# Minibinder swaps against a Bacteroidota tetratricopeptide repeat protein

The target was a tetratricopeptide repeat protein from Bacteroidota, or possibly one domain of it.

Target sequence: MASFERIEQIKTFLEKTPEDAFLNYALAIEYIALNKDDEAKSIFVKLIEVQPDYFATYYHLAKLYEREANDSKAIATYEAGINVTKRLGEKHALSELSAALEELTF

Starting binder: SEEDKELVKEFSKKNPKLAEFVMNLARDVVREEGLEATREQLEKLLAKYITGEVQSYDDLVRFYLEIVEEEEAEQ

The two are predicted to dock like this:
Amino acid sequence: MASFERIEQIKTFLEKTPEDAFLNYALAIEYIALNKDDEAKSIFVKLIEVQPDYFATYYHLAKLYEREANDSKAIATYEAGINVTKRLGEKHALSELSAALEELTF
Amino acid sequence: SEEDKELVKEFSKKNPKLAEFVMNLARDVVREEGLEATREQLEKLLAKYITGEVQSYDDLVRFYLEIVEEEEAEQ
Repeated sequence: MASFERIEQIKTFLEKTPEDAFLNYALAIEYIALNKDDEAKSIFVKLIEVQPDYFATYYHLAKLYEREANDSKAIATYEAGINVTKRLGEKHALSELSAALEELTF
Repeated sequence: SEEDKELVKEFSKKNPKLAEFVMNLARDVVREEGLEATREQLEKLLAKYITGEVQSYDDLVRFYLEIVEEEEAEQ
């Protein structure tokens, strides 16, 4: 993917609709592709604060915490996502989060 | 489906640049999986974005595969 051009396009759209969850998620994913983990983490933390039911956030944020060896925050983030996806009936996402938590905790 | 077509039409009138961006992003995401979307399929994916059903890049691929499966079932 052409990440720099895409990032600038997403930022331009977010100037008009700053709370668009999918666009914020997409921006964070593009930052991960550039190894800009701190920027991605900041976006995901804000997404959970503003839109806790946007469940795609939990998996990716937890993976970022794992990458920085902060397993306690990774576990808490997976558990939060599991609770949200259970409440929403999102079985595929629930399964993915549960498997990642199990793998992390053995 | 007819409701989805009307949503896409009204959204594209109000947000032509964003609609094009979302469809191009969906095309790129699907291509990364080795798949190719038609214009009609991209408009169906745009409808999923408009309704808030798209919450990740994985959703774009999953919905794309569902759209293809539905089209094949109609043949």

Every structure and binding outcome here came from computation rather than experiment.

## Candidate 1: Phe21 to Gly

The Phe21 to Gly mutant was predicted to bind far less avidly than the starting design, the first incumbent. On the binder's second helix, Phe21 had rested against the target's Arg6, Gln9, Ile10 and Phe13. Glycine only grazed Phe13, and the binder's Lys17 lost hold of that residue too. Removing the ring probably left a broad patch uncovered, and glycine also tends to destabilize helices.

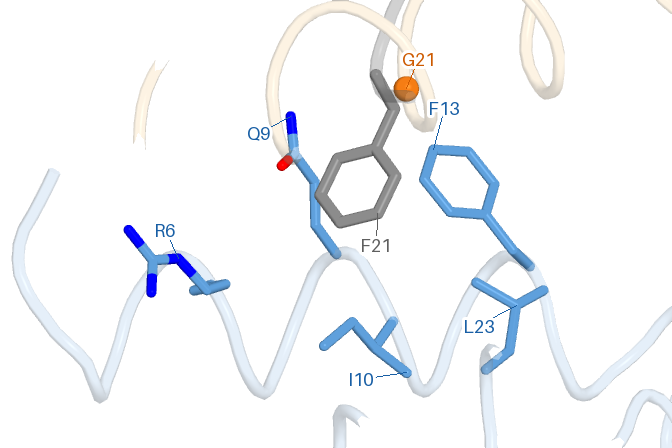
Binder Phe21 to Gly near target Arg6, Gln9, Ile10 and Phe13, with the old side chain gray, the new orange and target residues blue. Dashes in these pictures mark polar contacts in a single prediction; the text follows the consensus of the predictions, so the two can differ.

## Candidate 2: Asp28 to Asn

With Asp28 to Asn, predicted binding deteriorated relative to the incumbent. Asp28, farther along the binder's second helix, had formed a salt bridge with the target's Arg6. Asparagine, similar in size but neutral, hardly reached the arginine, which suggested that the negative charge was what mattered.

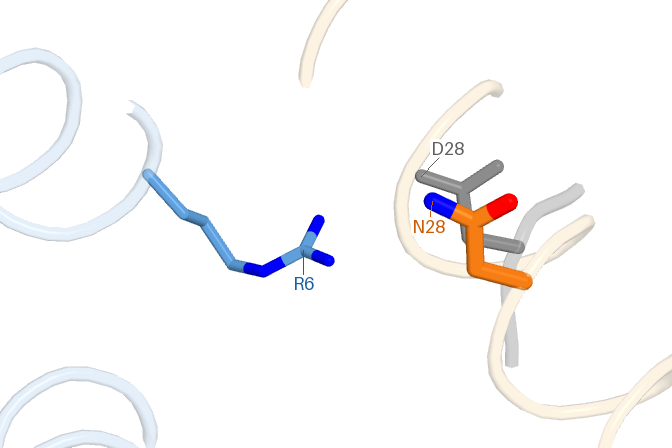
Binder Asp28 to Asn beside target Arg6.

## Candidate 3: Tyr57 to Leu

On a quick pass, Tyr57 to Leu seemed to hurt modelled binding badly. Tyr57, on the binder's fourth helix, had nestled among the target's Phe22, Tyr25, Ala26 and Ile29, hydrogen bonding to Glu30 and, through its backbone, to Tyr25. Leucine kept only the Phe22 contact and the backbone bond, although the binder's Leu18 newly met target Leu23. The shorter side chain apparently could not fill the space.

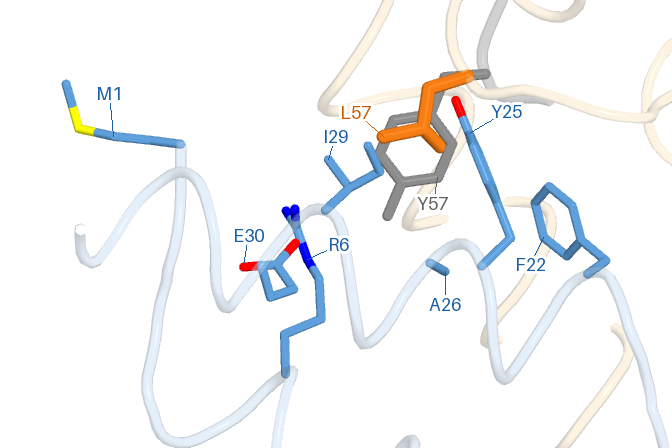
Binder Tyr57 to Leu among target Phe22, Tyr25, Ala26, Ile29 and Glu30.

## Candidate 4: Tyr57 to Asn

The Tyr57 to Asn mutant was expected to bind much less avidly than the incumbent. Asparagine merely brushed the target's Phe22, Tyr25 and Ile29, and kept neither of tyrosine's hydrogen bonds. A small polar amide was presumably a poor match for these largely nonpolar surroundings.

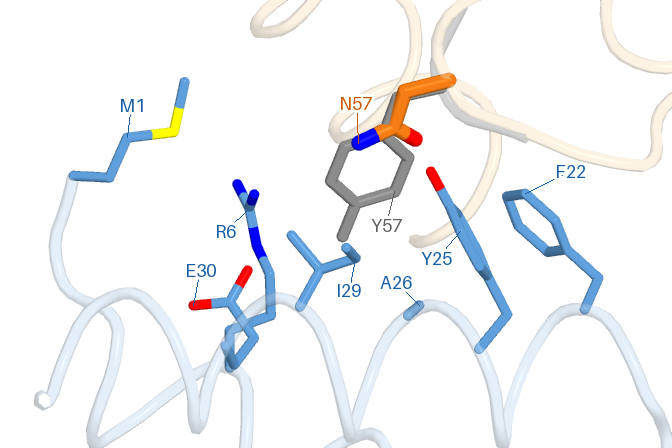
Binder Tyr57 to Asn near target Phe22, Tyr25 and Ile29.

## Candidate 5: Phe21 to Ser

For Phe21 to Ser, computed binding deteriorated sharply. The binder could not be placed reliably, so no new contacts could be read. Like glycine, serine probably offered too little surface to replace a ring spanning the target's Arg6, Gln9, Ile10 and Phe13.

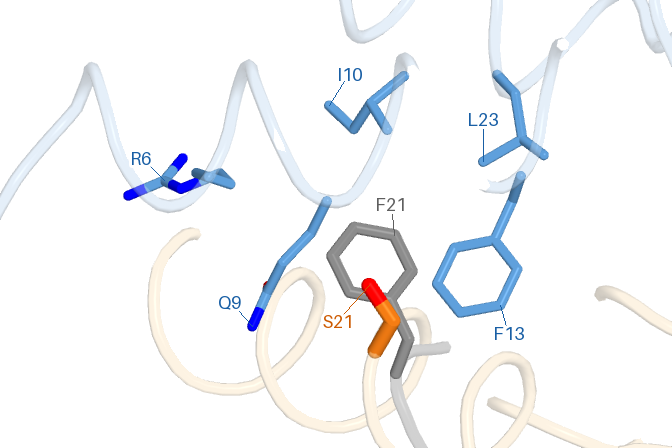
Binder Phe21 to Ser near target Arg6, Gln9, Ile10 and Phe13.

## Candidate 6: Val54 to Glu and Ser56 to Val

Together, Val54 to Glu and Ser56 to Val seemed to hurt predicted binding severely. Both sat in the loop before the binder's fourth helix, where Val54 had touched the target's Phe22 and Ser56 its Tyr25. The modelled arrangement became uncertain. A charge beside an aromatic ring or a branched residue in the loop could have been responsible, but the two were not separated.

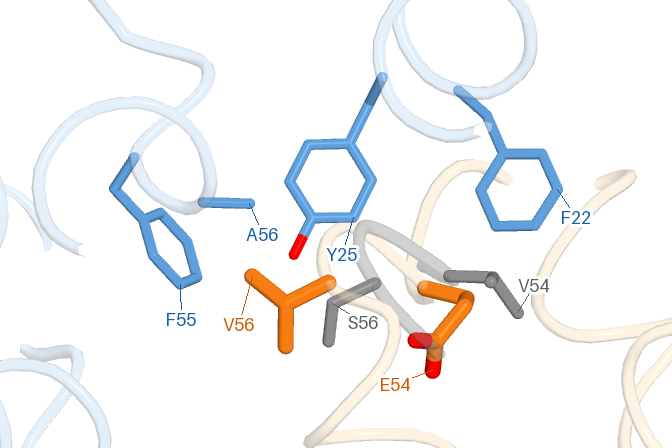
Binder Val54 to Glu and Ser56 to Val near target Phe22, Tyr25, Phe55 and Ala56.

## Candidate 7: Leu18 to Met

The Leu18 to Met mutant was predicted to bind more avidly and became the incumbent. On the binder's second helix, leucine had touched only the target's Phe13, while the longer, more flexible methionine also reached Leu23. That added nonpolar contact may have outweighed losses elsewhere: the binder's Tyr49 gave up a hydrogen bond to target Asp20, and binder Val54 and Tyr57 came off target Phe22.

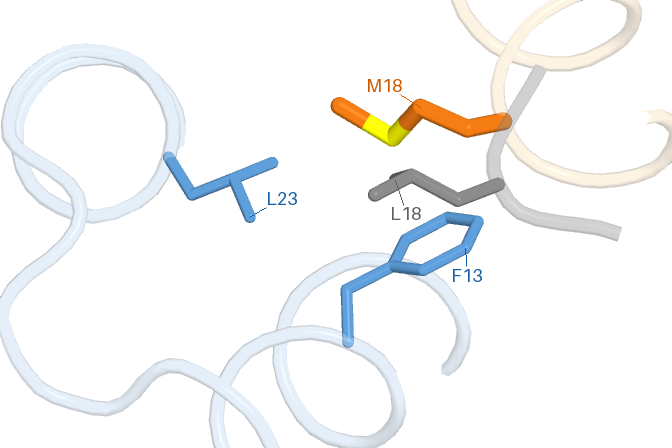
Binder Leu18 to Met beside target Phe13 and Leu23.

## Candidate 8: Glu32 to Asp and Arg62 to Ala

With Glu32 to Asp and Arg62 to Ala, predicted binding deteriorated relative to the Met18 incumbent. Glu32, on the binder's second helix, had no consistent partner, and aspartate just skimmed the target's Met1. On the fourth helix, alanine lost the contact Arg62 had made with target His92. That loss was a plausible but unisolated cause, and the design fell behind even though binder Val54 and Tyr57 returned to target Phe22.

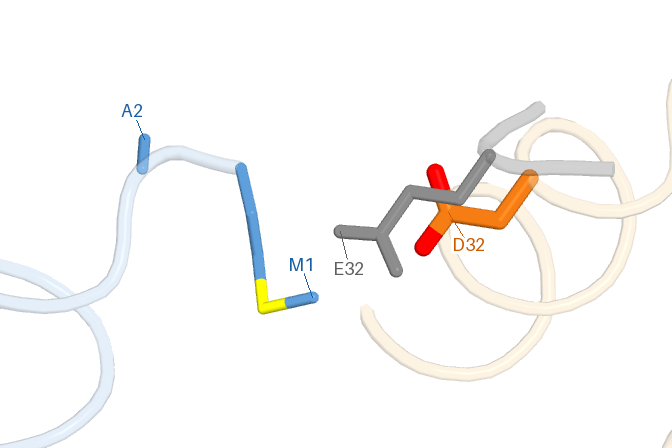
Binder Glu32 to Asp near target Met1 and Ala2.

## Candidate 9: Phe21 to Leu

A quick pass on Phe21 to Leu suggested a heavy loss of modelled binding. Leucine held the target's Ile10 and Phe13 but not Arg6 or Gln9. Elsewhere, the binder's Tyr57 regained target Phe22 and lost its bond to Glu30. Taken with glycine and serine, this implied that position 21 needed the breadth of a ring as well as nonpolar character.

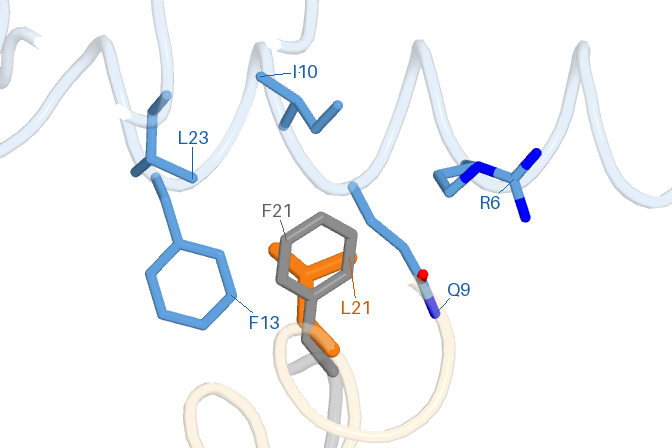
Binder Phe21 to Leu near target Arg6, Gln9, Ile10 and Phe13.

## Candidate 10: Ser56 to Gly

The Ser56 to Gly mutant was expected to bind more avidly than the incumbent, and replaced it, keeping Met18. The loop residue traded its contact with the target's Tyr25 for a backbone hydrogen bond to target Tyr54, while the binder's Gln55 lost such a bond. Binder Tyr49 now lay against and hydrogen bonded to target Asp20, and binder Val54 regained target Phe22, though binder Tyr57 let go of target Glu30. Glycine's backbone freedom may have let the loop settle more comfortably.

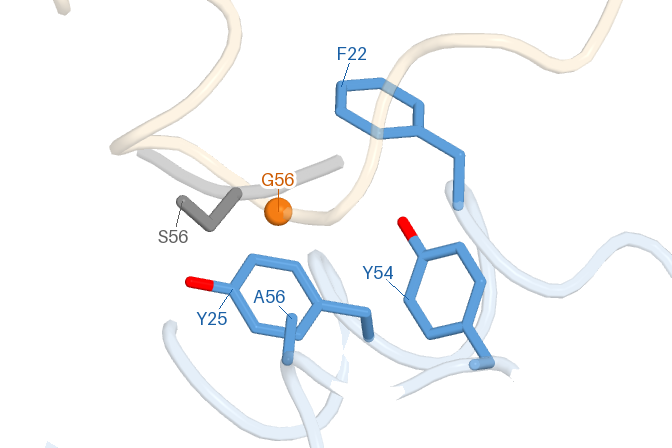
Binder Ser56 to Gly near target Phe22, Tyr25, Tyr54 and Ala56.

## Candidate 11: Tyr49 to Glu and Leu60 to Lys

For Tyr49 to Glu with Leu60 to Lys, computed binding deteriorated greatly. Tyr49, on the binder's third helix, and Leu60, on its fourth, had both leaned on the target's Phe22, and Tyr49 had also bonded to Asp20. No dependable placement emerged. Two charges around a nonpolar ring, one also facing an acidic residue, were probably unfavorable, though their shares were unknown.

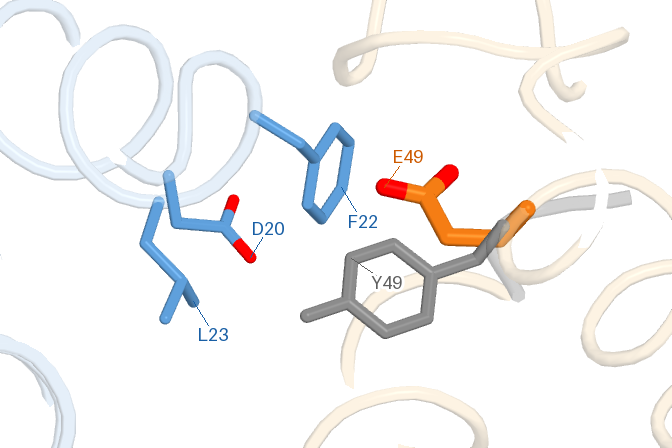
Binder Tyr49 to Glu, laid onto the earlier design's pose, near target Asp20, Phe22 and Leu23.

## Candidate 12: Met18 to Phe and Gly56 to Lys

Met18 to Phe with Gly56 to Lys seemed to hurt predicted binding considerably. Phenylalanine touched the target's Phe13 and Leu23, as methionine had. Lysine exchanged glycine's backbone bond for contacts with target Tyr25 and Ala56 and a salt bridge to Glu96. Binder Gln55 recovered its backbone bond to target Tyr54, but binder Tyr49 left target Asp20 and binder Val54 left target Phe22. Either swap could have caused the drop, which came despite the new salt bridge.

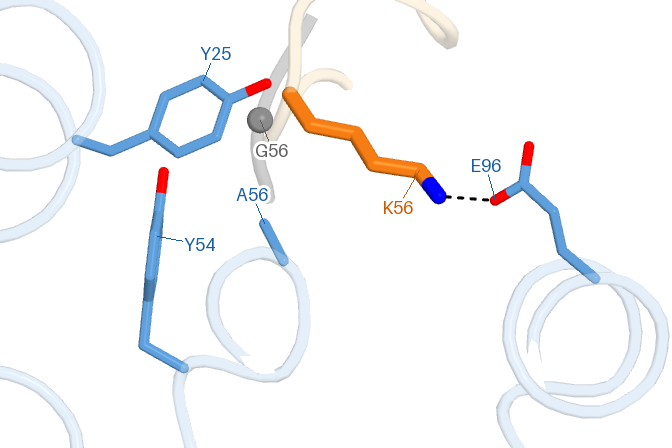
Binder Gly56 to Lys near target Tyr25, Tyr54, Ala56 and Glu96.

## Candidate 13: Leu60 to Tyr

The Leu60 to Tyr mutant was predicted to bind far less avidly than the incumbent. Tyrosine still touched the target's Phe22, but binder Val54 no longer did, and binder Tyr49 lost both its interactions with target Asp20. The larger ring may have crowded its neighbors, although similar losses had accompanied the gain from Met18, so the contacts did not fully explain the drop.

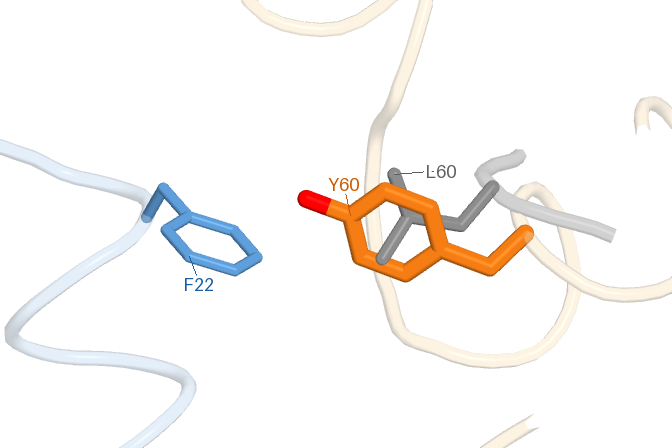
Binder Leu60 to Tyr beside target Phe22.

## Candidate 14: Tyr57 to Phe

With Tyr57 to Phe, predicted binding persisted essentially unchanged, and the incumbent kept its tyrosine. Phenylalanine preserved the packing against the target's Phe22, Tyr25, Ala26 and Ile29, along with the backbone bond to Tyr25. The hydroxyl, already unbonded to target Glu30 in this incumbent, appeared dispensable. Set beside leucine and asparagine, the result pointed to the aromatic ring as the important part.

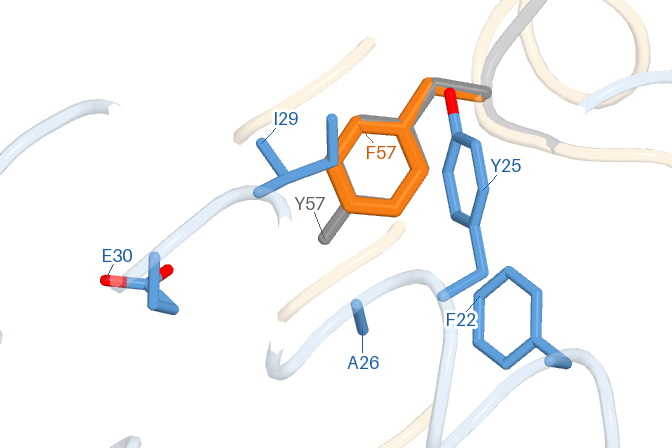
Binder Tyr57 to Phe among target Phe22, Tyr25, Ala26 and Ile29.

## Candidate 15: Gly56 to Thr

On a quick pass, Gly56 to Thr seemed to hurt modelled binding. Threonine lay against the target's Tyr25 and Ala56 but lacked glycine's backbone bond to Tyr54. Much of the serine arrangement returned: binder Gln55 and Tyr57 bonded to target Tyr54 and Glu30, respectively, while binder Tyr49 and Val54 withdrew from target Asp20 and Phe22. The loop seemed to fit best with no side chain here.

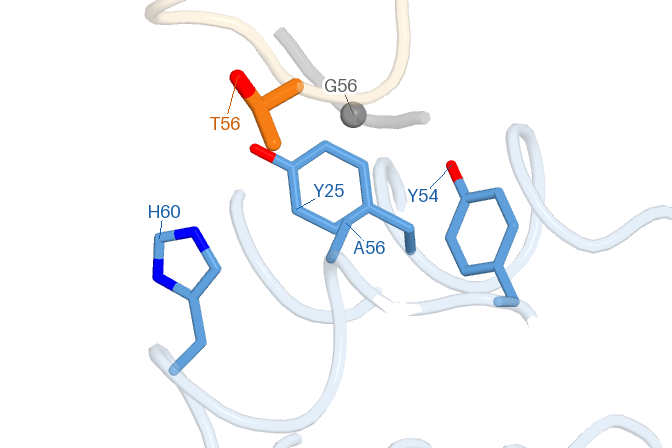
Binder Gly56 to Thr near target Tyr25, Tyr54 and Ala56.

## Candidate 16: Gln55 to Tyr and Arg62 to Leu

The mutant with Gln55 to Tyr and Arg62 to Leu was expected to bind more avidly, and both swaps joined Met18 and Gly56 in the incumbent. In the binder's loop, glutamine had hydrogen bonded to the backbone of target Asp53 and Phe55 and touched Tyr54 and Phe55. Tyrosine dropped those bonds but lay across all three residues. Leucine kept arginine's contact with target His92, while binder Asp59 came near the like-charged target Glu90. Broader aromatic packing may have helped, but neither swap was tested alone.

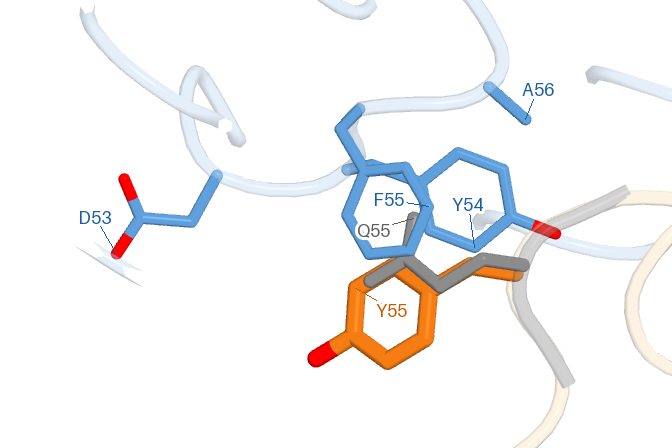
Binder Gln55 to Tyr near target Asp53, Tyr54 and Phe55.

## Candidate 17: Tyr57 to Met and Asp59 to Leu

For Tyr57 to Met with Asp59 to Leu, computed binding deteriorated steeply. Methionine kept the backbone bond and contacts with the target's Tyr25 and Ala26, but missed Phe22 and Ile29. Nearby on the fourth helix, leucine removed the charge beside target Glu90 and touched Phe55. Binder Tyr49 also stopped resting on target Asp20. Earlier swaps at position 57 made the missing ring the likelier cause, leaving Leu59's own effect unknown.

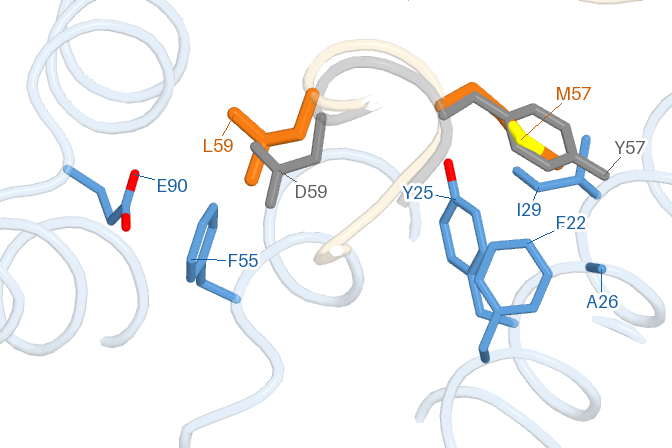
Binder Tyr57 to Met and Asp59 to Leu near target Phe22, Tyr25, Ala26, Ile29, Phe55 and Glu90.

## Candidate 18: Leu25 to Phe and Tyr49 to His

Leu25 to Phe with Tyr49 to His seemed to hurt predicted binding greatly. On the binder's second helix, Leu25 had bridged the target's Arg6 and Phe22; phenylalanine kept Phe22 but traded Arg6 for Ala26. Histidine also kept Phe22 but lost tyrosine's hold on target Asp20. Binder Val54 parted from target Phe22 and Tyr54, and binder Tyr55 from target Asp53. Repacking around Phe22 may have displaced the loop, though neither swap could be singled out.

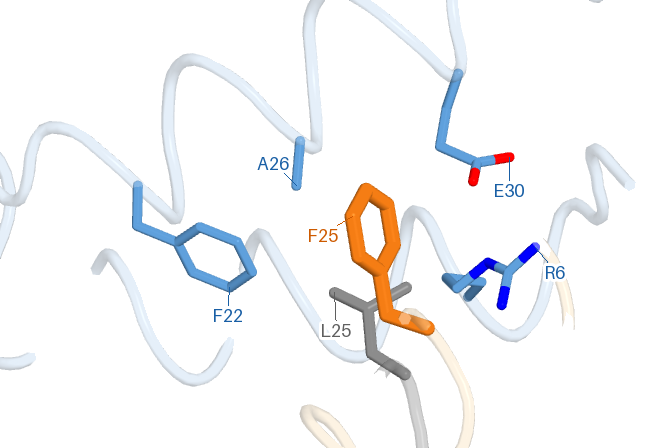
Binder Leu25 to Phe near target Arg6, Phe22 and Ala26.

## Candidate 19: Phe21 to Thr and Tyr57 to Thr

The mutant with Phe21 to Thr and Tyr57 to Thr was predicted to bind far less avidly than the incumbent. Small polar side chains replaced both rings, one from the target's Ile10 and Phe13 patch and one from beside its Tyr25 and Ile29. The complex could not be modelled with confidence, consistent with the earlier losses when either ring was removed.

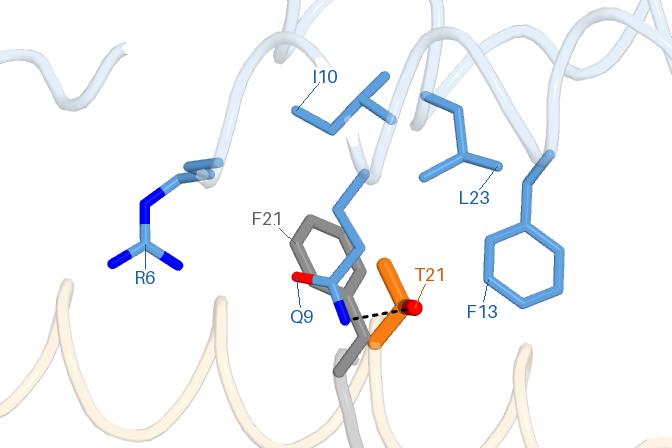
Binder Phe21 to Thr near target Arg6, Gln9, Ile10 and Phe13.

## The best design

Candidate 16 finished as the best design, carrying Leu18 to Met, Gln55 to Tyr, Ser56 to Gly and Arg62 to Leu. It was predicted to bind far better than the starting design, with a confidently modelled interface.

Final binder: SEEDKELVKEFSKKNPKMAEFVMNLARDVVREEGLEATREQLEKLLAKYITGEVYGYDDLVLFYLEIVEEEEAEQ

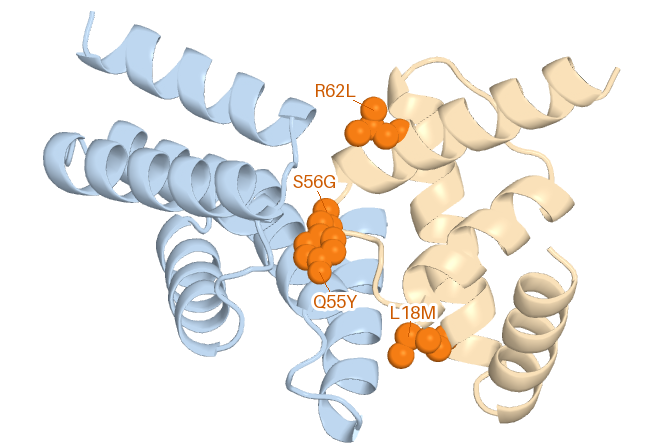
The final complex, with the target pale blue, the binder pale orange and side chains that differ from the start as orange spheres.

## What the target wanted from a binder

The predictions favored two aromatic anchors on the binder: phenylalanine at position 21, covering the target's Arg6, Gln9, Ile10 and Phe13, and tyrosine or phenylalanine at 57, among its Phe22, Tyr25, Ala26 and Ile29. Every candidate that lost either ring fared far worse.

Around these, they favored methionine at binder position 18, reaching target Phe13 and Leu23, a negative charge at 28 for target Arg6, and glycine at 56 for a backbone bond to target Tyr54. Binder Tyr55, over target residues 53 to 55, and Leu62, against target His92, were supported only as a pair.

The target's Phe22 was best served by the binder's existing Leu25, Tyr49, Val54 and Leu60, although only position 60 was changed alone. The predictions argued against adding charge or bulk around that ring, or restoring a side chain at binder position 56, even one that made extra contacts. Binder Asp58 and Asp59 remained near the target's Glu96 and Glu90, and whether relieving those like-charge pairs would help was left unresolved.